Researcher: The target is a DUF2730 family protein from Bacillaceae, possibly a single domain of it, with this sequence: MTNQNFTDPLKIWKEIYDTNEKFFGKMVNDSVQKEEFSSWMGTILDFNLYCKKMLNDQSKLFLDANNFPSKDDIASVASMVVNVEAKVDALEEQLDNQQSSEVDVLSLKKDVTKLKTDTKSIQTQIGEVKSTLSNIEELLKKITSEK

The starting design is a 94-residue minibinder: SSEEIEKLLQELKEALERFKASEDKEEMKRLMNRMTVIVTKLQLLHAEAQLGLDPELVERLMKEADEAENPQAKFQAVMKILMKRLDEVEAADN

Computed backbone of the complex, before any changes:
Amino acid sequence: MTNQNFTDPLKIWKEIYDTNEKFFGKMVNDSVQKEEFSSWMGTILDFNLYCKKMLNDQSKLFLDANNFPSKDDIASVASMVVNVEAKVDALEEQLDNQQSSEVDVLSLKKDVTKLKTDTKSIQTQIGEVKSTLSNIEELLKKITSEK
Amino acid sequence: SSEEIEKLLQELKEALERFKASEDKEEMKRLMNRMTVIVTKLQLLHAEAQLGLDPELVERLMKEADEAENPQAKFQAVMKILMKRLDEVEAADN
């Protein structure tokens, strides 16, 4: 003899009604214990979880047969959208960091150009100083010799 | 709807956990009443989906369960309606 009560919703419904009759009699007489109520509710919870699973399985079979997305398929797509949003945010941050680094290179290039200009100016000034010193030297030679 | 069933199941699980942890007799009685209302609603929703119970009747009985002064009596009344529907479904399958 095989037990089919768990897979046959009609038999499960009848079992719930029978359990309720016994439990309800106890409640009217104030004789229900905490443990008895908890056990009854646990059984009811298990039954309703089973019924929910049956409804989900039936709905998925129908949707798959008609090539429609299920609620789970939509949730998967929503999760993928969240992941894509996170990747876009990361790329945006990476682009901002890259842009900041590019600005640093431009600033350095500007400084190098300024240093080149200053160096050339210093070379010109050194040349002028050398020329001035040569002139001074020539003048000193003339002063010391005349005489 | 499937979303309503999920919500009620989560509420039932939470209420049962609180009931098991409670030592306050007044809280336990409130939780027993609340759980009975939740179970009544769950049975109606499953009967609508699985036994083809009239959606308008389900809606009315769901409201009556929320408003019932004696949730246990309402639960029993609803179960009698559901058993009658069950008998009708069995007869149609023959």

How does it sit on the target?

Modeller: Every structure and change in binding described here is a computational prediction, with no measurement behind it. The binder lays helices 1, 2 and 4 against a helical surface. Helix 1 runs from target Lys52 past Leu45 and Met41 to Lys34. Helix 2 covers target Phe37, Met41 and Ile44, and hydrogen bonds to Asn48. Helix 4 lies along target Leu10, Trp13, Tyr17 and Phe24.

Researcher: What does p.Phe75His do in the binder's helix 4?

Modeller: Phe75 rests against target Asn20 and Trp40. With histidine, the design is about as likely to bind, by the model, so the start remains the incumbent, our best so far. His75 hydrogen bonds to target Asn20 and touches Phe24, which trades contact with binder Gln76 for Thr36. The new bond may offset the lost packing on Trp40.

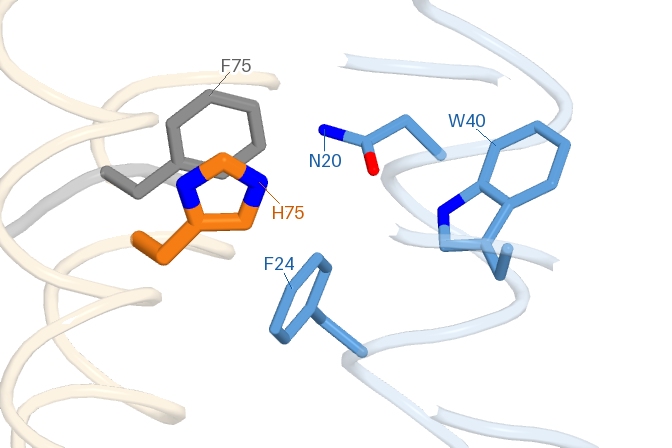
The p.Phe75His substitution, with the old side chain gray, the new one orange, and target Asn20, Phe24 and Trp40 blue. Each close-up shows one of several predicted models, with close polar atoms joined by dashes; the text goes by what most predictions agree on, which may be fewer bonds.

Researcher: And p.Leu86Val, further along that helix?

Modeller: Leu86 contacts target Leu10, Trp13 and Lys14. The model rates the valine design more likely to bind, and it becomes the incumbent. Val86 keeps the same partners, while binder Leu12 gains target Met41, binder Gln43 gains target Phe47, and binder Phe19 forms a backbone hydrogen bond to target Lys34. A shorter side chain may let the helices settle more closely.

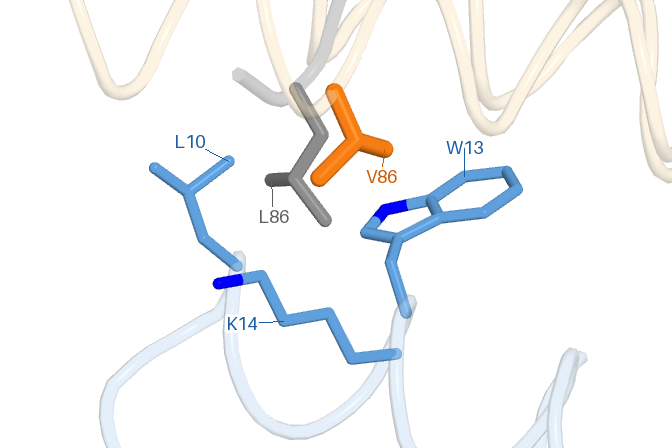
The p.Leu86Val substitution beside target Leu10, Trp13 and Lys14.

Researcher: How does p.Phe75Pro fare?

Modeller: In the incumbent, Phe75 touches target Asn20, Phe24 and Trp40. Proline makes binding far less likely, by the model, and is dropped. No reliable pose emerges, but proline removes the aromatic ring and probably distorts helix 4, since it lacks the amide hydrogen that helical bonding uses.

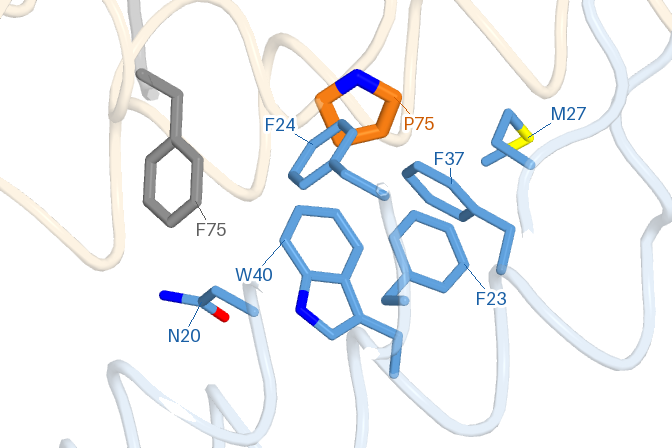
The p.Phe75Pro variant laid onto the incumbent's pose, near target Asn20, Phe24, Trp40 and their neighbours.

Researcher: What about p.Phe19Ile in helix 1?

Modeller: Phe19 lies against target Lys34 and Phe37, with that backbone bond to Lys34. This design is predicted to be less likely to bind, so phenylalanine stays. Its placement is too uncertain to assign contacts. Perhaps a branched aliphatic side chain cannot replace a flat ring against target Phe37.

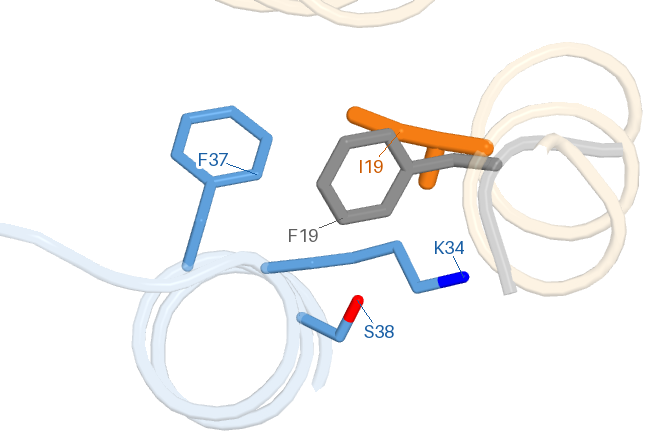
The p.Phe19Ile substitution with target Lys34, Phe37 and Ser38.

Researcher: What happens with p.Gln76Arg?

Modeller: Gln76, in helix 4, leans on target Phe24. By the model, arginine makes the design more likely to bind, and it joins Val86 in the incumbent. Arg76 keeps that contact and adds a salt bridge to target Glu21, while binder His46 picks up target Lys52. Arginine plausibly suits this spot because its long stem covers the ring while its charged tip reaches the acid.

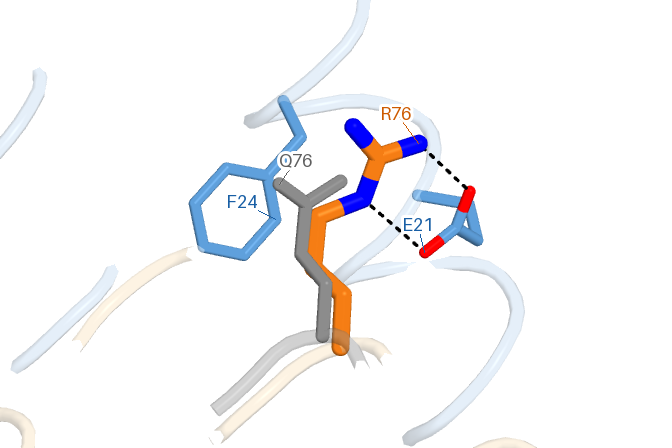
The p.Gln76Arg substitution beside target Glu21 and Phe24.

Researcher: And p.Phe75Ala, next door?

Modeller: Phe75 still meets target Asn20, Phe24 and Trp40. The alanine design is far less likely to bind in the prediction and is set aside, with no trustworthy pose. Alanine is comfortable in helices, so lost bulk is the likelier cause. Together with the histidine and proline results, this suggests the position needs a ring.

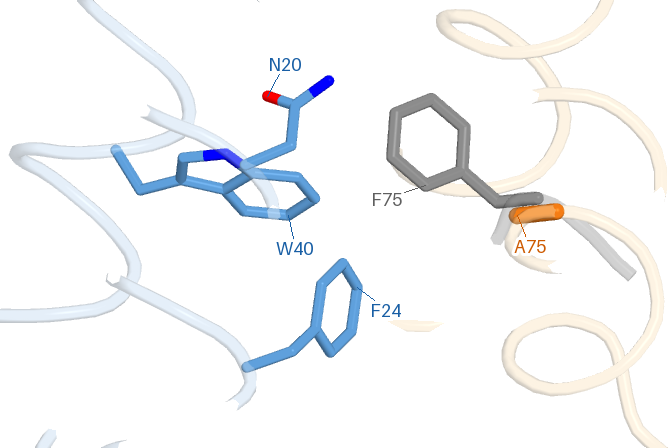
The p.Phe75Ala variant laid onto the incumbent's pose, with target Asn20, Phe24 and Trp40.

Researcher: What does p.Met83Lys do?

Modeller: Met83, in helix 4, contacts target Lys14 and Tyr17. Binding becomes much less likely, by the model, so methionine is retained. Lys83 still touches Tyr17 but leaves Lys14. Putting a positive charge beside that target lysine probably brings repulsion where there was nonpolar packing.

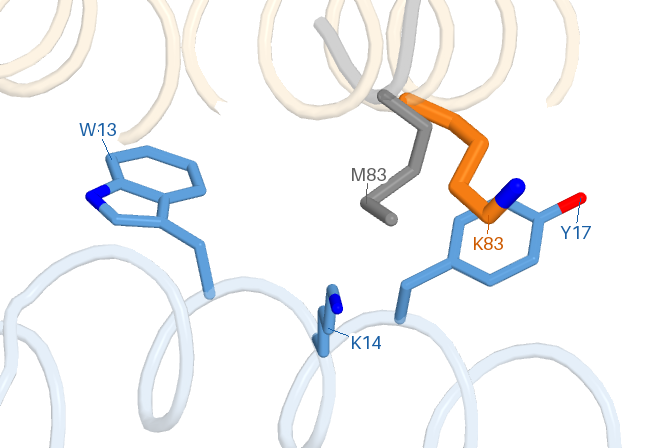
The p.Met83Lys substitution near target Trp13, Lys14 and Tyr17.

Researcher: How about p.His46Gly in helix 2?

Modeller: His46 touches target Trp13, Asn48, Cys51 and Lys52, and hydrogen bonds to both the side chain and backbone of Asn48. The model finds this design far less likely to bind, and the incumbent stands. Gly46 only grazes Trp13, although binder Ala49 gains target Leu55. Losing the packing and hydrogen bonds probably explains it, and glycine may also loosen the helix.

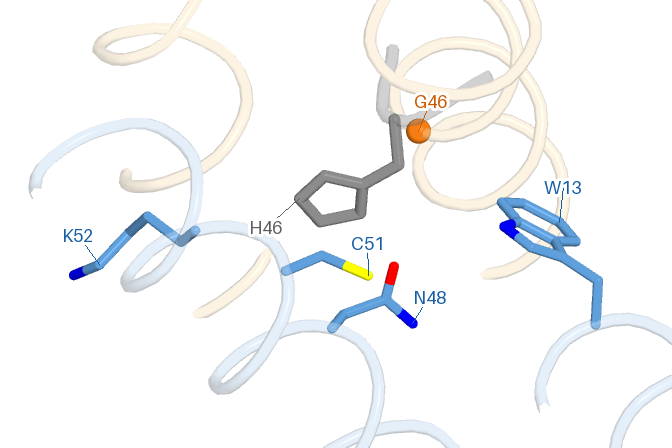
The p.His46Gly substitution with target Trp13, Asn48, Cys51 and Lys52.

Researcher: And the adjacent p.Ala47Leu?

Modeller: Ala47 sits against target Trp13. Leucine leaves the design far less likely to bind, by the model, and is not kept. Leu47 still touches Trp13, but that ring gains binder Gln43, Met79 and Met83 as partners and loses His46. Binder Gln43 also leaves target Phe47, and binder Phe19 loses its backbone bond. The extra bulk seems to disturb the fit around the tryptophan, despite the added contacts.

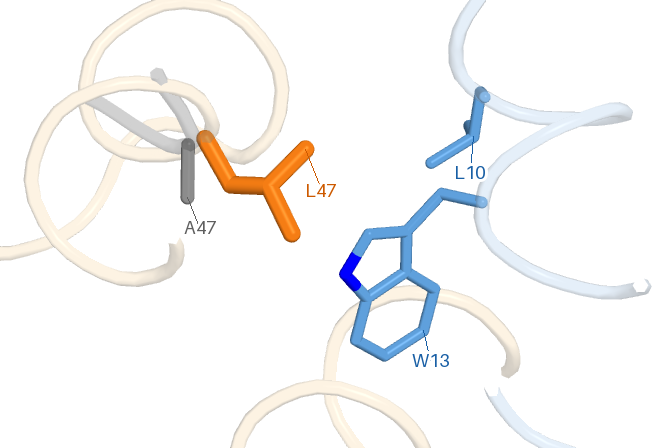
The p.Ala47Leu substitution beside target Leu10 and Trp13.

Researcher: What comes of p.Glu6Tyr?

Modeller: Glu6, in helix 1, lies against target Lys52, its salt bridge partner in the starting design. Predicted binding is far less likely with tyrosine, so glutamate stays. Tyr6 still touches Lys52, but binder His46 loses that lysine and binder Phe19 loses its backbone bond. Packing alone apparently cannot replace the attraction between opposite charges.

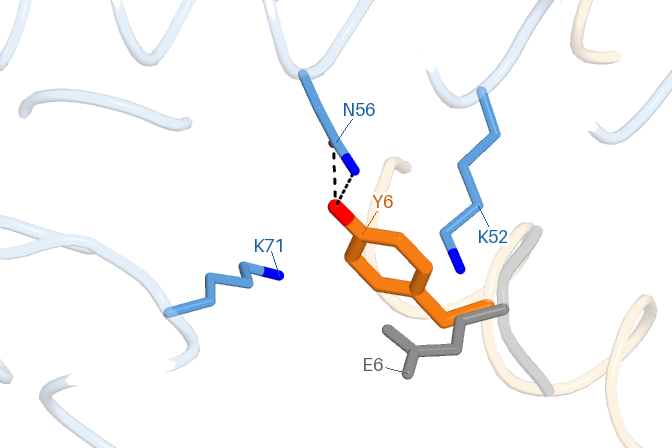
The p.Glu6Tyr substitution with target Lys52, Asn56 and Lys71.

Researcher: What about p.Leu12Arg, in the same helix?

Modeller: Leu12 covers target Met41 and Leu45. This design is less likely to bind, by the model, and is passed over. Arg12 keeps both partners and hydrogen bonds to the Met41 backbone. However, binder Leu9 loses target Asn48 and Lys52, and binder Lys13 loses target Leu45. A long charged residue on this greasy patch may nudge helix 1 out of place.

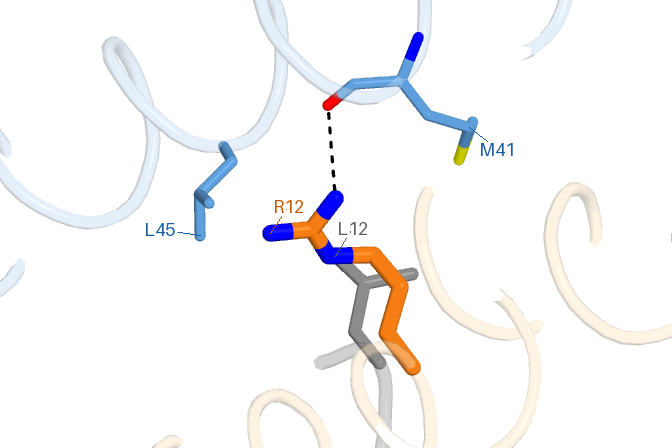
The p.Leu12Arg substitution beside target Met41 and Leu45.

Researcher: How does p.Lys80Arg compare?

Modeller: Lys80, in helix 4, just brushes target Tyr17. The modelled likelihood of binding is essentially unchanged, and the incumbent keeps lysine. Arg80 lies more fully against Tyr17, but the charge is the same and the contact may be too peripheral to matter.

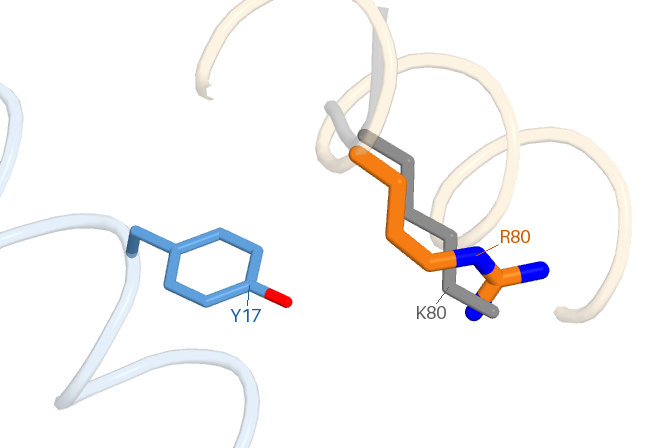
The p.Lys80Arg substitution next to target Tyr17.

Researcher: And p.Glu6Gln?

Modeller: Glu6 rests on target Lys52, as before. With glutamine, the model makes the design far less likely to bind, so it is discarded. There is no dependable pose to inspect. Still, glutamine is close to glutamate in size and, like tyrosine, is uncharged, which points to the negative charge as the important feature.

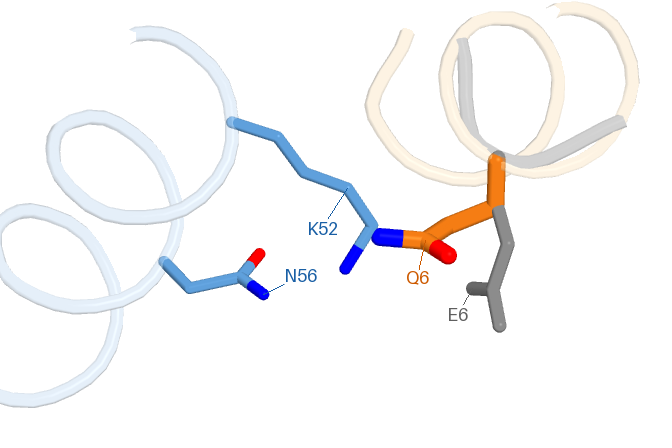
The p.Glu6Gln variant laid onto the incumbent's pose, near target Lys52 and Asn56.

Researcher: What does p.Val39Ala do?

Modeller: Val39, in helix 2, contacts target Met41 and Ile44. The design is more likely to bind, by the model, and becomes the incumbent. Ala39 touches only Met41, and binder Ala49 gains target Leu55. Binder His46 loses target Lys52 and its bond to the Asn48 backbone, while binder Gln72 leaves target Phe24. These contacts do not readily explain the gain, though alanine does favor a helix more than valine.

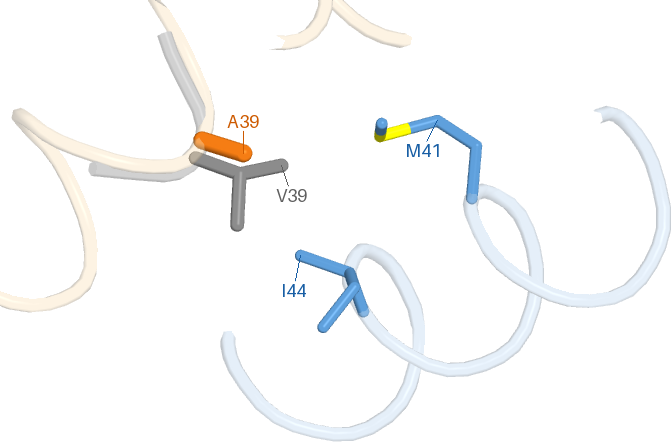
The p.Val39Ala substitution with target Met41 and Ile44.

Researcher: And p.Leu82Ile?

Modeller: Leu82, in helix 4, lies on target Trp13. The two designs are about equally likely to bind in the prediction, so leucine stays. Ile82 keeps Trp13, which binder Met79 now also reaches, while binder Lys80 loses target Tyr17. Either isomer seems able to cover the ring.

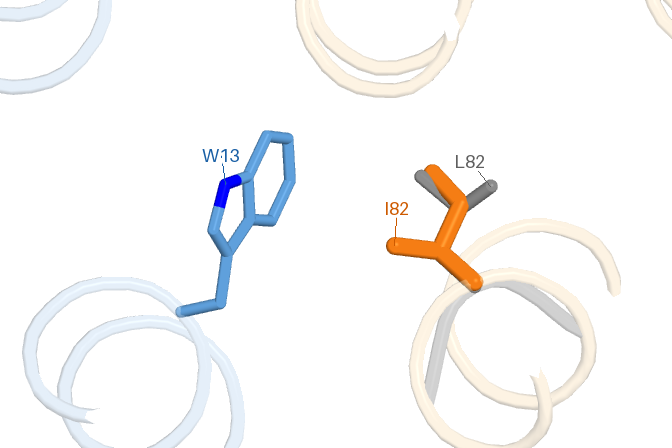
The p.Leu82Ile substitution beside target Trp13.

Researcher: Which design is best overall?

Modeller: The one carrying p.Val39Ala, p.Gln76Arg and p.Leu86Val: SSEEIEKLLQELKEALERFKASEDKEEMKRLMNRMTVIATKLQLLHAEAQLGLDPELVERLMKEADEAENPQAKFRAVMKILMKRVDEVEAADN

By the model, it is far more likely to bind than the start, and its interface is predicted with confidence.

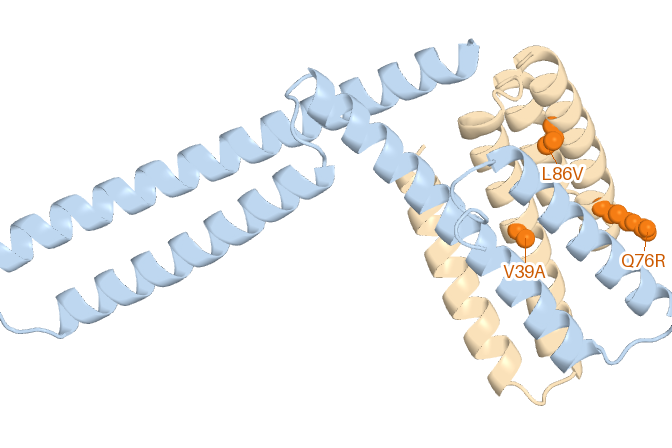
The whole final complex, with the target pale blue, the binder pale orange, and the side chains that differ from the start as orange spheres.

Researcher: So what does this target want from a binder?

Modeller: The predictions favor a nonpolar face with well-placed polar partners. On the binder, that means a ring at 75 by target Phe24 and Trp40, phenylalanine at 19 against target Phe37, leucine at 12 over target Met41 and Leu45, and methionine at 83 by target Lys14 and Tyr17. Binder His46 supplies packing and hydrogen bonding at target Asn48, while binder Glu6 and Arg76 pair with target Lys52 and Glu21, respectively.

Smaller side chains are favored at some binder positions: alanine at 39 and 47, and valine at 86. Positions 80 and 82 tolerate conservative swaps. The predictions argue against neutralizing Glu6, placing positive charge at 12 or 83, crowding target Trp13 from position 47, or removing the rings at 19, 46 and 75.